# Fitting a nanobody to an archaeal L7Ae-family protein

How does a binder hold on to a surface that is greasy in one place and polar right beside it? This site, on an archaeal protein of the ribosomal L7Ae/L30e/S12e/Gadd45 family, sets a loop bearing proline, phenylalanine and leucine next to the polar start of a helix. Covering nonpolar groups is generally favorable, but burying polar ones costs energy unless something replaces the water they lose.

The target sequence: MPKNQIDSVSGEIKKLLKSKRLIIGTQRTLKGLKEGKLQRVYVSSNCPASVRQDIAHYVRIHPVEIVEMEQPNEDVGVLCKKPFLISVLGLLKEGTA

The starting nanobody (VHH): QVQLQESGGGLVQAGGSLRLSCAGSGRIFSSSQDAWFRQAPGKEREFVSSILLDTRDPVYRDSVKGRFTIARDNAANAVYLQMNSLKPEDTAVYYCAAYDEDEDKVYWGQGTQVTVSS

In silico complex, binder last:
Amino acid sequence: MPKNQIDSVSGEIKKLLKSKRLIIGTQRTLKGLKEGKLQRVYVSSNCPASVRQDIAHYVRIHPVEIVEMEQPNEDVGVLCKKPFLISVLGLLKEGTA
Amino acid sequence: QVQLQESGGGLVQAGGSLRLSCAGSGRIFSSSQDAWFRQAPGKEREFVSSILLDTRDPVYRDSVKGRFTIARDNAANAVYLQMNSLKPEDTAVYYCAAYDEDEDKVYWGQGTQVTVSS
């Protein structure tokens, strides 16, 4: 049974896309994790295992909420208005310059 | 200015092969996800293949798996699409594209025509 109208994560991402606080893509998100600048990380349902391992590594150092999205990286790309596969998004902490 | 330039398109008989090339200016491919798209007349542009930036894993549209191979040559600052066992249904304009994650910007080539005759 589809639950599309209950998926508040994609609604939140749509709002966050208009802010400068949402980082799109694995490399920038991993950098933010490493530097302790993120309050949340979103991962696509099919995020590659090696990327998940990297995220888990840095979350041990700087604990961060990890949100599992229902969408595969194809659909996350559409959500972010990119024709590309997007496996990871990062939300910057408030007040990070 | 970042520029992408496709080459290698043309006319080929069904069952044949073509290799498309996409040359990039500057350092675009060092920090980008790279992809090929195609558009047949009267249809929407569709995804063909990409290389994920972080894992270097290729991704393919189901209808081209096993027939097409995407590859990146960092030294040549280029991306390739090897197309084997071509079918008339593969006839389209093929576009190279790159997404620069650092700048959050998508770059498109001008397209190269691939025509597969039966």
């Amino acid at each position: 049974m589809p639950k599309n109208q209950i998926d508040s994560v994609s609604g939140e991402i749509k709002k966050l896309l208009k802010s400068k606080r949402l980082i799109i893509g694995t490399q920038r998100t991993l950098k933010g994790l490493k530097e302790g600048k993120l309050q949340r990380v979103y991962v696509s349902s099919n995020c590659p295992a090696s990327v998940r391992q990297d995220i888990a590594h840095y979350v041990r150092i700087h604990p961060v909420e990890i949100v599992e999205m229902e969408q595969p990286n194809e659909d996350v790309g559409v959500l972010c208005k990119k024709p590309f596969l997007i496996s990871v998004l990062g939300l910057l902490k408030e007040g990070t310059a | 200015q970042v520029q992408l330039q496709e080459s290698g398109g043309g006319l080929v008989q069904a069952g044949g092969s073509l290799r498309l090339s996409c040359a990039g200016s500057g350092r675009i491919f060092s920090s980008s996800q790279d992809a090929w798209f195609r558009q047949a007349p009267g249809k929407e542009r569709e995804f063909v293949s990409s290389i994920l930036l972080d894992t270097r894993d290729p991704v393919y549209r189901d209808s081209v798996k096993g027939r097409f191979t995407i590859a990146r040559d960092n030294a040549a600052n280029a991306v390739y699409l090897q197309m084997n066992s071509l079918k008339p249904e593969d006839t389209a304009v093929y576009y190279c594209a790159a997404y620069d994650e650092d700048e959050d910007k998508v770059y498109w080539g001008q397209g190269t025509q691939v025509t597969v005759s039966s």

All structures and outcomes here are computed predictions, not measurements. Each round applies script-chosen substitutions to the reference, meaning the best design so far. Residues are numbered sequentially along each chain, not by an antibody scheme, and the nanobody's variable loops are called CDR1, CDR2 and CDR3.

## Round 1: Gln33→Tyr and Val106→Ile

The binder's Gln33, in CDR1, rests against target Phe84 and hydrogen-bonds to the backbone of target Leu85. Val106, in CDR3, contacts target Pro83 and Phe84. The predicted consequence of replacing both is greatly weakened binding.

The variant cannot be placed on the target with confidence. A lost hydrogen bond or crowding near Phe84 could be responsible, but the two substitutions cannot be separated.

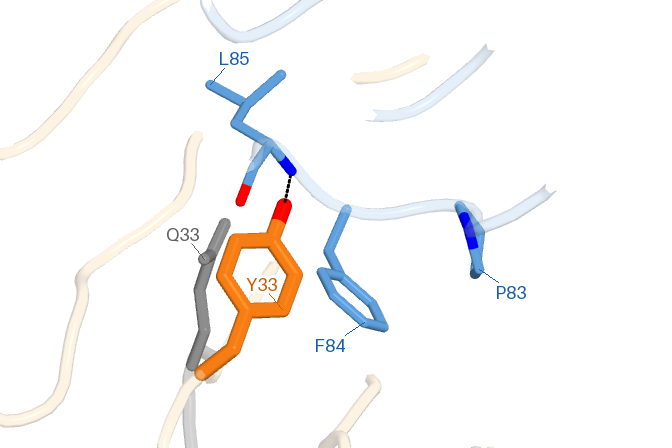
Gln33→Tyr beside target Pro83, Phe84 and Leu85, with the old side chain gray, the new one orange and target residues blue. In every panel, a dashed line is a polar contact in that particular model; the text counts only contacts that most of the models share.

## Round 2: Ala35→Phe and Ser50→Ile

Binder Ala35, in CDR1, sits against target Phe84, while binder Ser50, in CDR2, grazes target Leu85. Adding these substitutions should make binding much weaker.

No reliable complex emerges. Both new side chains are nonpolar, like the loop they would face, but one or both may be too large for the space.

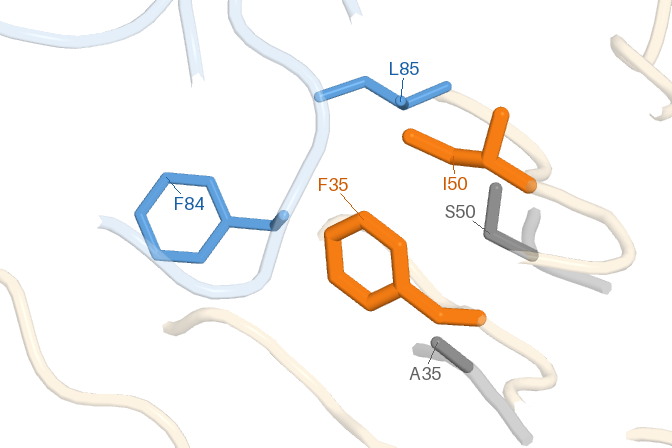
Ala35→Phe and Ser50→Ile with target Phe84 and Leu85.

## Round 3: Ser50→Arg

Binder Ser50, with its glancing contact on target Leu85, now changes alone. With arginine there, predicted binding goes down.

Arg50 makes fuller contact with Leu85, but binder Val59 loses its own contact with that residue, and binder Tyr99 loses target Ile24. The long side chain seems to win its place at other residues' expense.

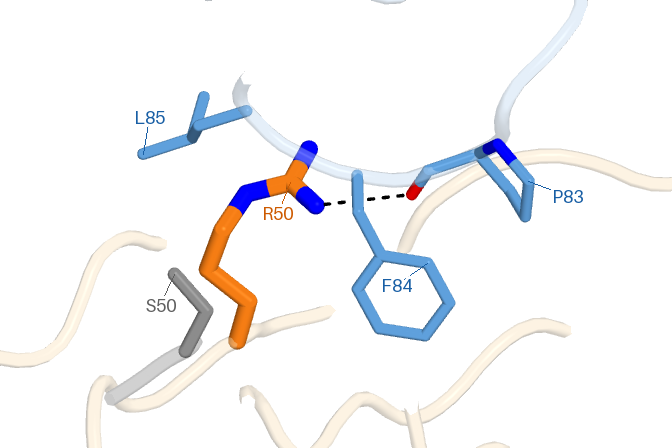
Ser50→Arg with target Pro83, Phe84 and Leu85.

## Round 4: Leu53→Trp and Thr55→Val

In the binder's CDR2, Leu53 lies against target Gln27 and Thr55 against target Pro48. The computed consequence of this pair is strengthened binding, and both enter the reference.

Trp53 still contacts Gln27, Val55 has no lasting partner, and binder Glu101 gains a hydrogen bond to the backbone of target Arg28. The binder may settle better against the helix, though neither substitution can be credited alone.

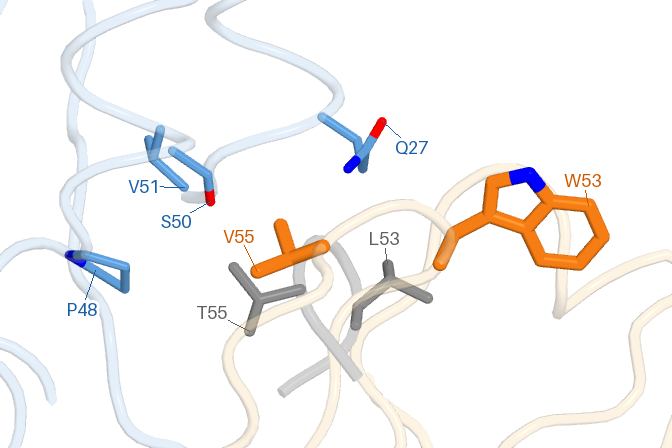
Leu53→Trp and Thr55→Val with target Gln27, Pro48, Ser50 and Val51.

## Round 5: Leu52→Tyr

Binder Leu52, in CDR2, contacts target Leu85 in the starting design, but in the current reference it only brushes target Thr26 and Val51. Putting tyrosine here should make binding tighter, so Tyr52 joins Trp53 and Val55 in the reference.

Tyr52 rests against Thr26. Its longer, flat side chain probably spans a gap that leucine leaves open, and its hydroxyl may suit the polar surroundings.

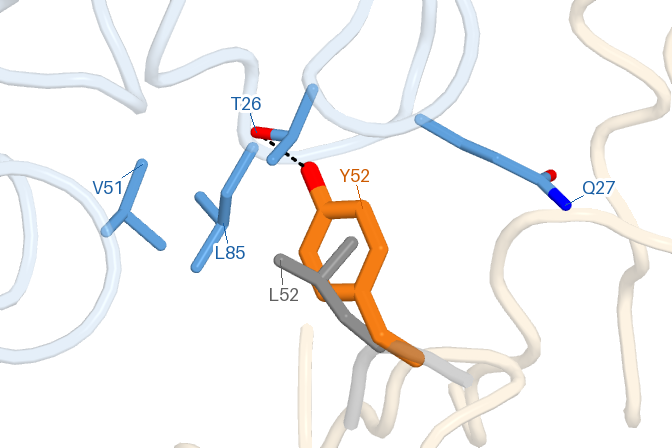
Leu52→Tyr with target Thr26, Gln27, Val51 and Leu85.

## Round 6: Glu101→Val

Binder Glu101, in CDR3, lies against target Gly25 and Gln27 and hydrogen-bonds to the backbone of target Thr26, Gln27 and Arg28. With valine instead, modelled binding drops steeply.

The variant has no dependable placement. The first turn of a helix exposes backbone NH groups that a carboxylate is well suited to cap. Valine's side chain cannot accept hydrogen bonds, which likely explains the loss.

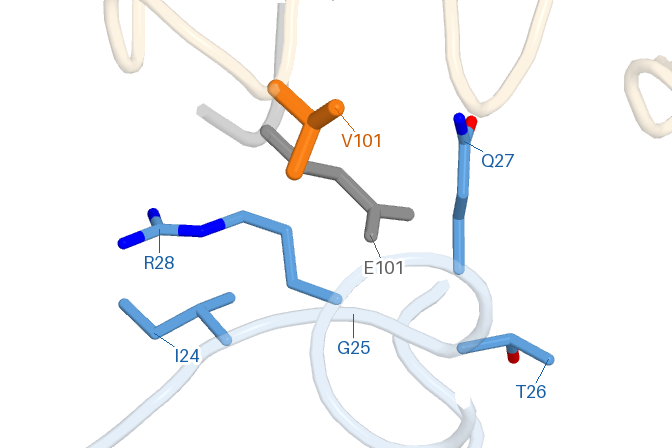
Glu101→Val with target Ile24 through Arg28.

## Round 7: Ala35→Gly and Glu101→Ser

Two binder side chains shrink: Ala35, next to target Phe84, and Glu101, at the start of the target helix. The expected consequence is much weaker binding.

Gly35 hardly reaches Phe84. Ser101 contacts target Arg28 and makes a backbone hydrogen bond with it, but the bonds to target Thr26 and Gln27 are gone. Binder Phe37 picks up Phe84, while binder Gln33 loses its bond to target Leu85 and binder Tyr99 loses target Ile86. Either shortening could loosen the fit.

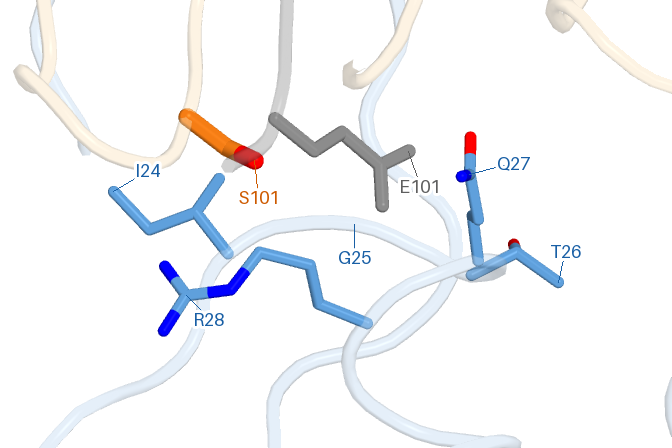
Glu101→Ser with target Ile24 through Arg28.

## Round 8: Glu101→Tyr

An aromatic ring replaces the binder glutamate that bonds to the backbone of target Thr26, Gln27 and Arg28. This substitution should make binding far weaker.

The prediction gives no trustworthy arrangement. Tyrosine can hydrogen-bond, but a neutral hydroxyl on a bulky ring is probably a poor stand-in for a charged carboxylate.

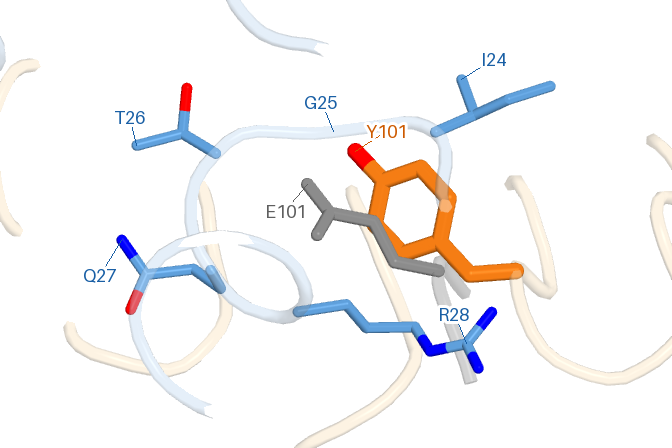
Glu101→Tyr with target Ile24 through Arg28.

## Round 9: Tyr99→Gln

Binder Tyr99, in CDR3, nestles among target Ile24, Lys82, Phe84 and Ile86. With glutamine in its place, predicted binding falls sharply.

Where the variant would sit is uncertain. A flexible, polar amide presumably cannot replace the broad ring surface that tyrosine offers these mostly nonpolar neighbors.

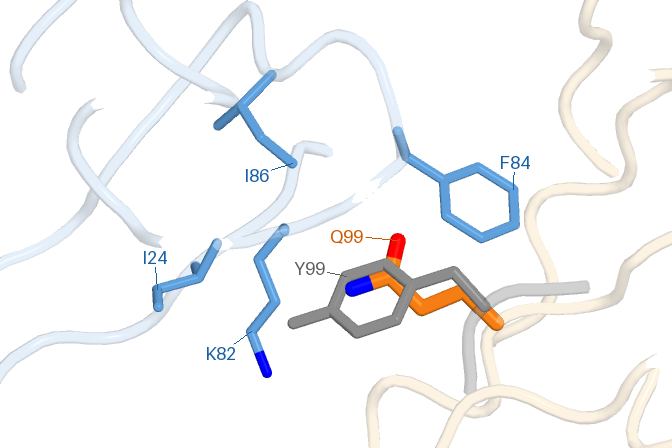
Tyr99→Gln with target Ile24, Lys82, Phe84 and Ile86.

## Round 10: Gln33→Met

Binder Gln33, which touches target Phe84 and bonds to the backbone of target Leu85, gives way to a nonpolar residue of similar size. The modelled consequence is weakened binding.

Met33 keeps the Phe84 contact but not the hydrogen bond, and binder Tyr99 loses target Ile86. This suggests that the amide contributes something beyond filling space.

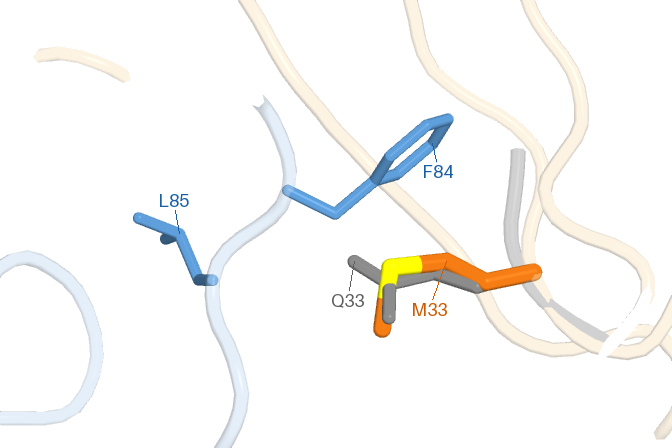
Gln33→Met with target Phe84 and Leu85.

## Round 11: Ser50→Asn and Val59→Leu

Both of these binder CDR2 residues meet target Leu85, Ser50 faintly and Val59 more fully. Making the two substitutions should leave binding weaker.

Leu59 still meets Leu85, and Asn50 finds no consistent partner. The contacts change too little to explain the result or to show which substitution matters.

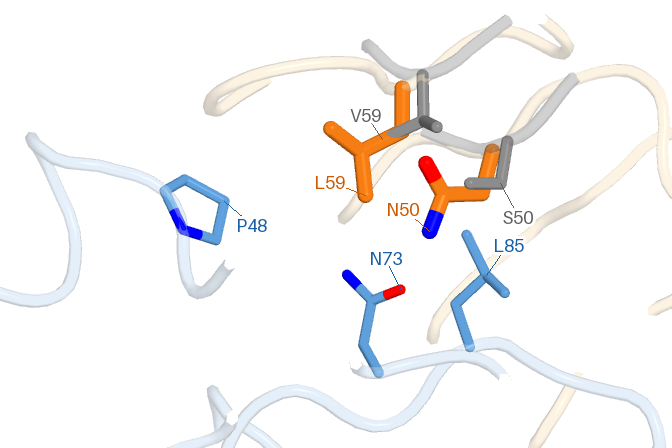
Ser50→Asn and Val59→Leu with target Pro48, Asn73 and Leu85.

## Round 12: Ala35→Ser

This substitution adds a hydroxyl to binder Ala35, whose methyl group touches target Phe84. Computed binding goes down by a wide margin.

Ser35 holds no stable contact with the target, and binder Tyr99 loses target Ile24 and Ile86. A polar group is probably costly to bury against the phenyl ring, and the disturbance appears to spread.

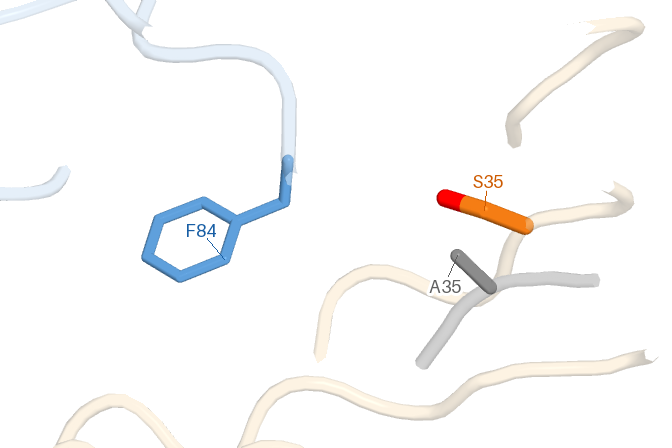
Ala35→Ser with target Phe84.

## Round 13: Ala35→Trp

The same binder alanine, beside target Phe84, becomes the largest aromatic residue. The predicted consequence is severely weakened binding.

No convincing bound structure results, most likely because the indole has no room. Taken with the other variants here, this points to a snug space suited to a small nonpolar group.

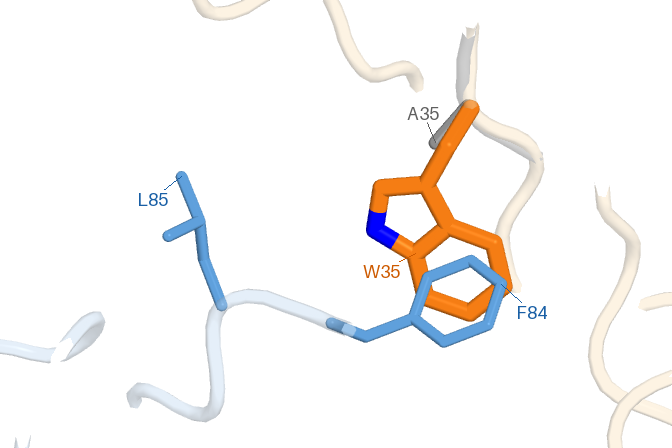
Ala35→Trp, with the variant laid onto the earlier design's pose, beside target Phe84 and Leu85.

## Round 14: Asp57→Gly and Asp102→Phe

Binder Asp57, in CDR2, contacts target Pro48 and hydrogen-bonds to the target's Ser50. Binder Asp102, in CDR3, just skims target Arg28. Adding this pair should make binding much weaker.

Phe102 spreads across target Gln27, Arg28 and Lys31, while Gly57 makes no lasting contact. The new surface may fail to repay the loss of Asp57, or removing a negative charge near Arg28 and Lys31 may itself be costly.

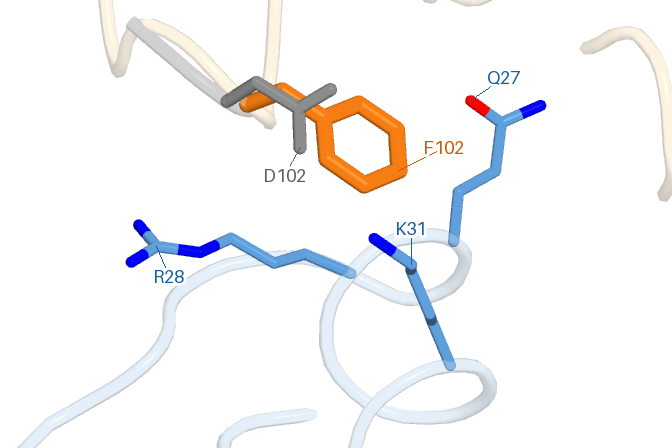
Asp102→Phe with target Gln27, Arg28 and Lys31.

## Round 15: Asp57→Thr and Ala98→Trp

Binder Asp57, the partner of target Pro48 and Ser50, changes along with CDR3's Ala98, which lightly touches target Phe84. With both replaced, expected binding drops heavily.

The complex is too uncertain for its contacts to be read. Losing the aspartate's hydrogen bond and crowding from tryptophan are both plausible causes.

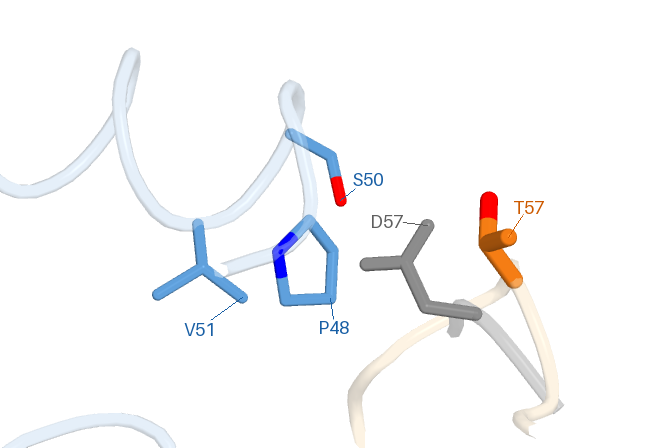
Asp57→Thr with target Pro48, Ser50 and Val51.

## Round 16: Tyr99→Trp

A larger aromatic replaces binder Tyr99 amid target Ile24, Lys82, Phe84 and Ile86. The computed consequence is a large loss of binding.

Trp99 keeps Ile24, Phe84 and Ile86 and reaches target Gly25, but gives up Lys82. Binder Gln33 also loses its bond to the backbone of target Leu85. The bigger ring may nudge the target loop out of register with the binder.

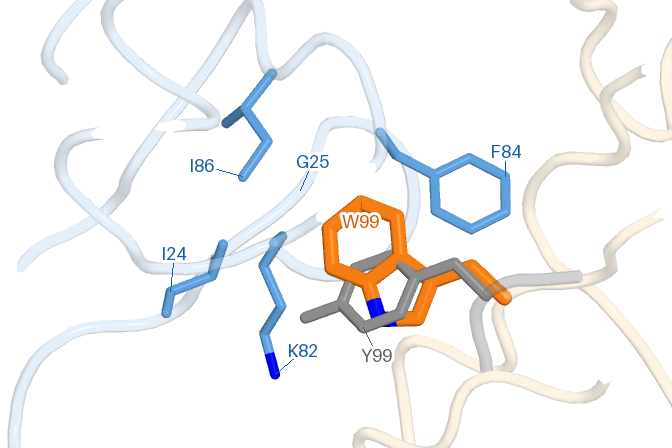
Tyr99→Trp with target Ile24, Gly25, Lys82, Phe84 and Ile86.

## Round 17: Ser32→Leu

Binder Ser32, in CDR1, touches target Gln27 and hydrogen-bonds to it. Introducing leucine should make binding weaker.

Leu32 has no persistent target contact. The binder's Asp54 gains a hydrogen bond to Gln27, but that apparently does not make up for losing the small, polar serine.

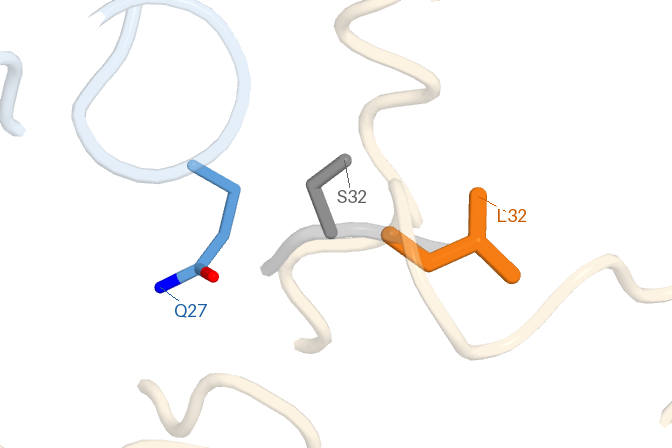
Ser32→Leu with target Gln27.

## What this target wants from a binder

The best design is the reference from round 5, carrying Leu52→Tyr, Leu53→Trp and Thr55→Val. It is predicted to bind far better than the starting nanobody, and its interface is modelled with confidence.

Its sequence: QVQLQESGGGLVQAGGSLRLSCAGSGRIFSSSQDAWFRQAPGKEREFVSSIYWDVRDPVYRDSVKGRFTIARDNAANAVYLQMNSLKPEDTAVYYCAAYDEDEDKVYWGQGTQVTVSS

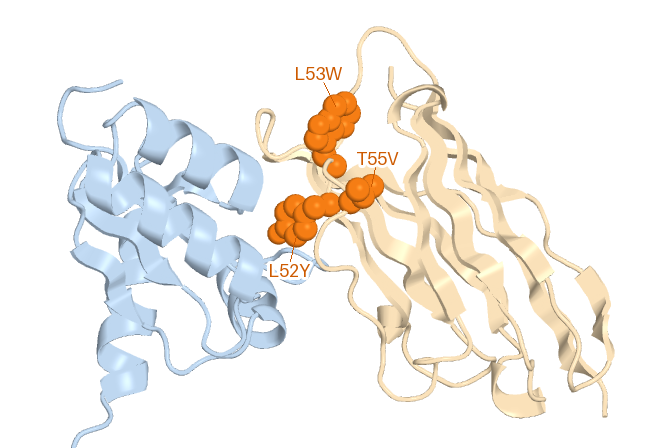
The whole final complex, with the target pale blue, the binder pale orange and the side chains that differ from the start as orange spheres.

At the target's nonpolar loop, the predictions favor a close fit. Target Phe84 is surrounded by binder Gln33, Ala35, Ala97, Tyr99 and Val106. Position 35 does best small and nonpolar, position 99 prefers tyrosine to glutamine or tryptophan, and position 33 prefers an amide that can reach the target backbone. Binder Phe37 and Trp108 cover target Pro83, and binder Phe47 and Val59 cover target Leu85. Nearby, no variant with a larger residue at binder position 50 matches the serine.

On the polar side, the predictions favor hydrogen-bond partners: above all Glu101 at the start of the target helix, then Ser32 for target Gln27, and probably Asp57 for target Ser50, although Asp57 never changes alone. Salt bridges from binder Arg56 to target Asp54 and from binder Asp104 to target Lys82 appear in the model but go untested.

The predicted gains come from CDR2. Tyr52 helps as a single substitution, resting against target Thr26. Trp53 and Val55 help as a pair, perhaps indirectly, since neither is among the final design's main contacts. The changes to avoid, by these predictions, are extra bulk or new polarity around target Phe84, and trading an established hydrogen bond for more nonpolar surface.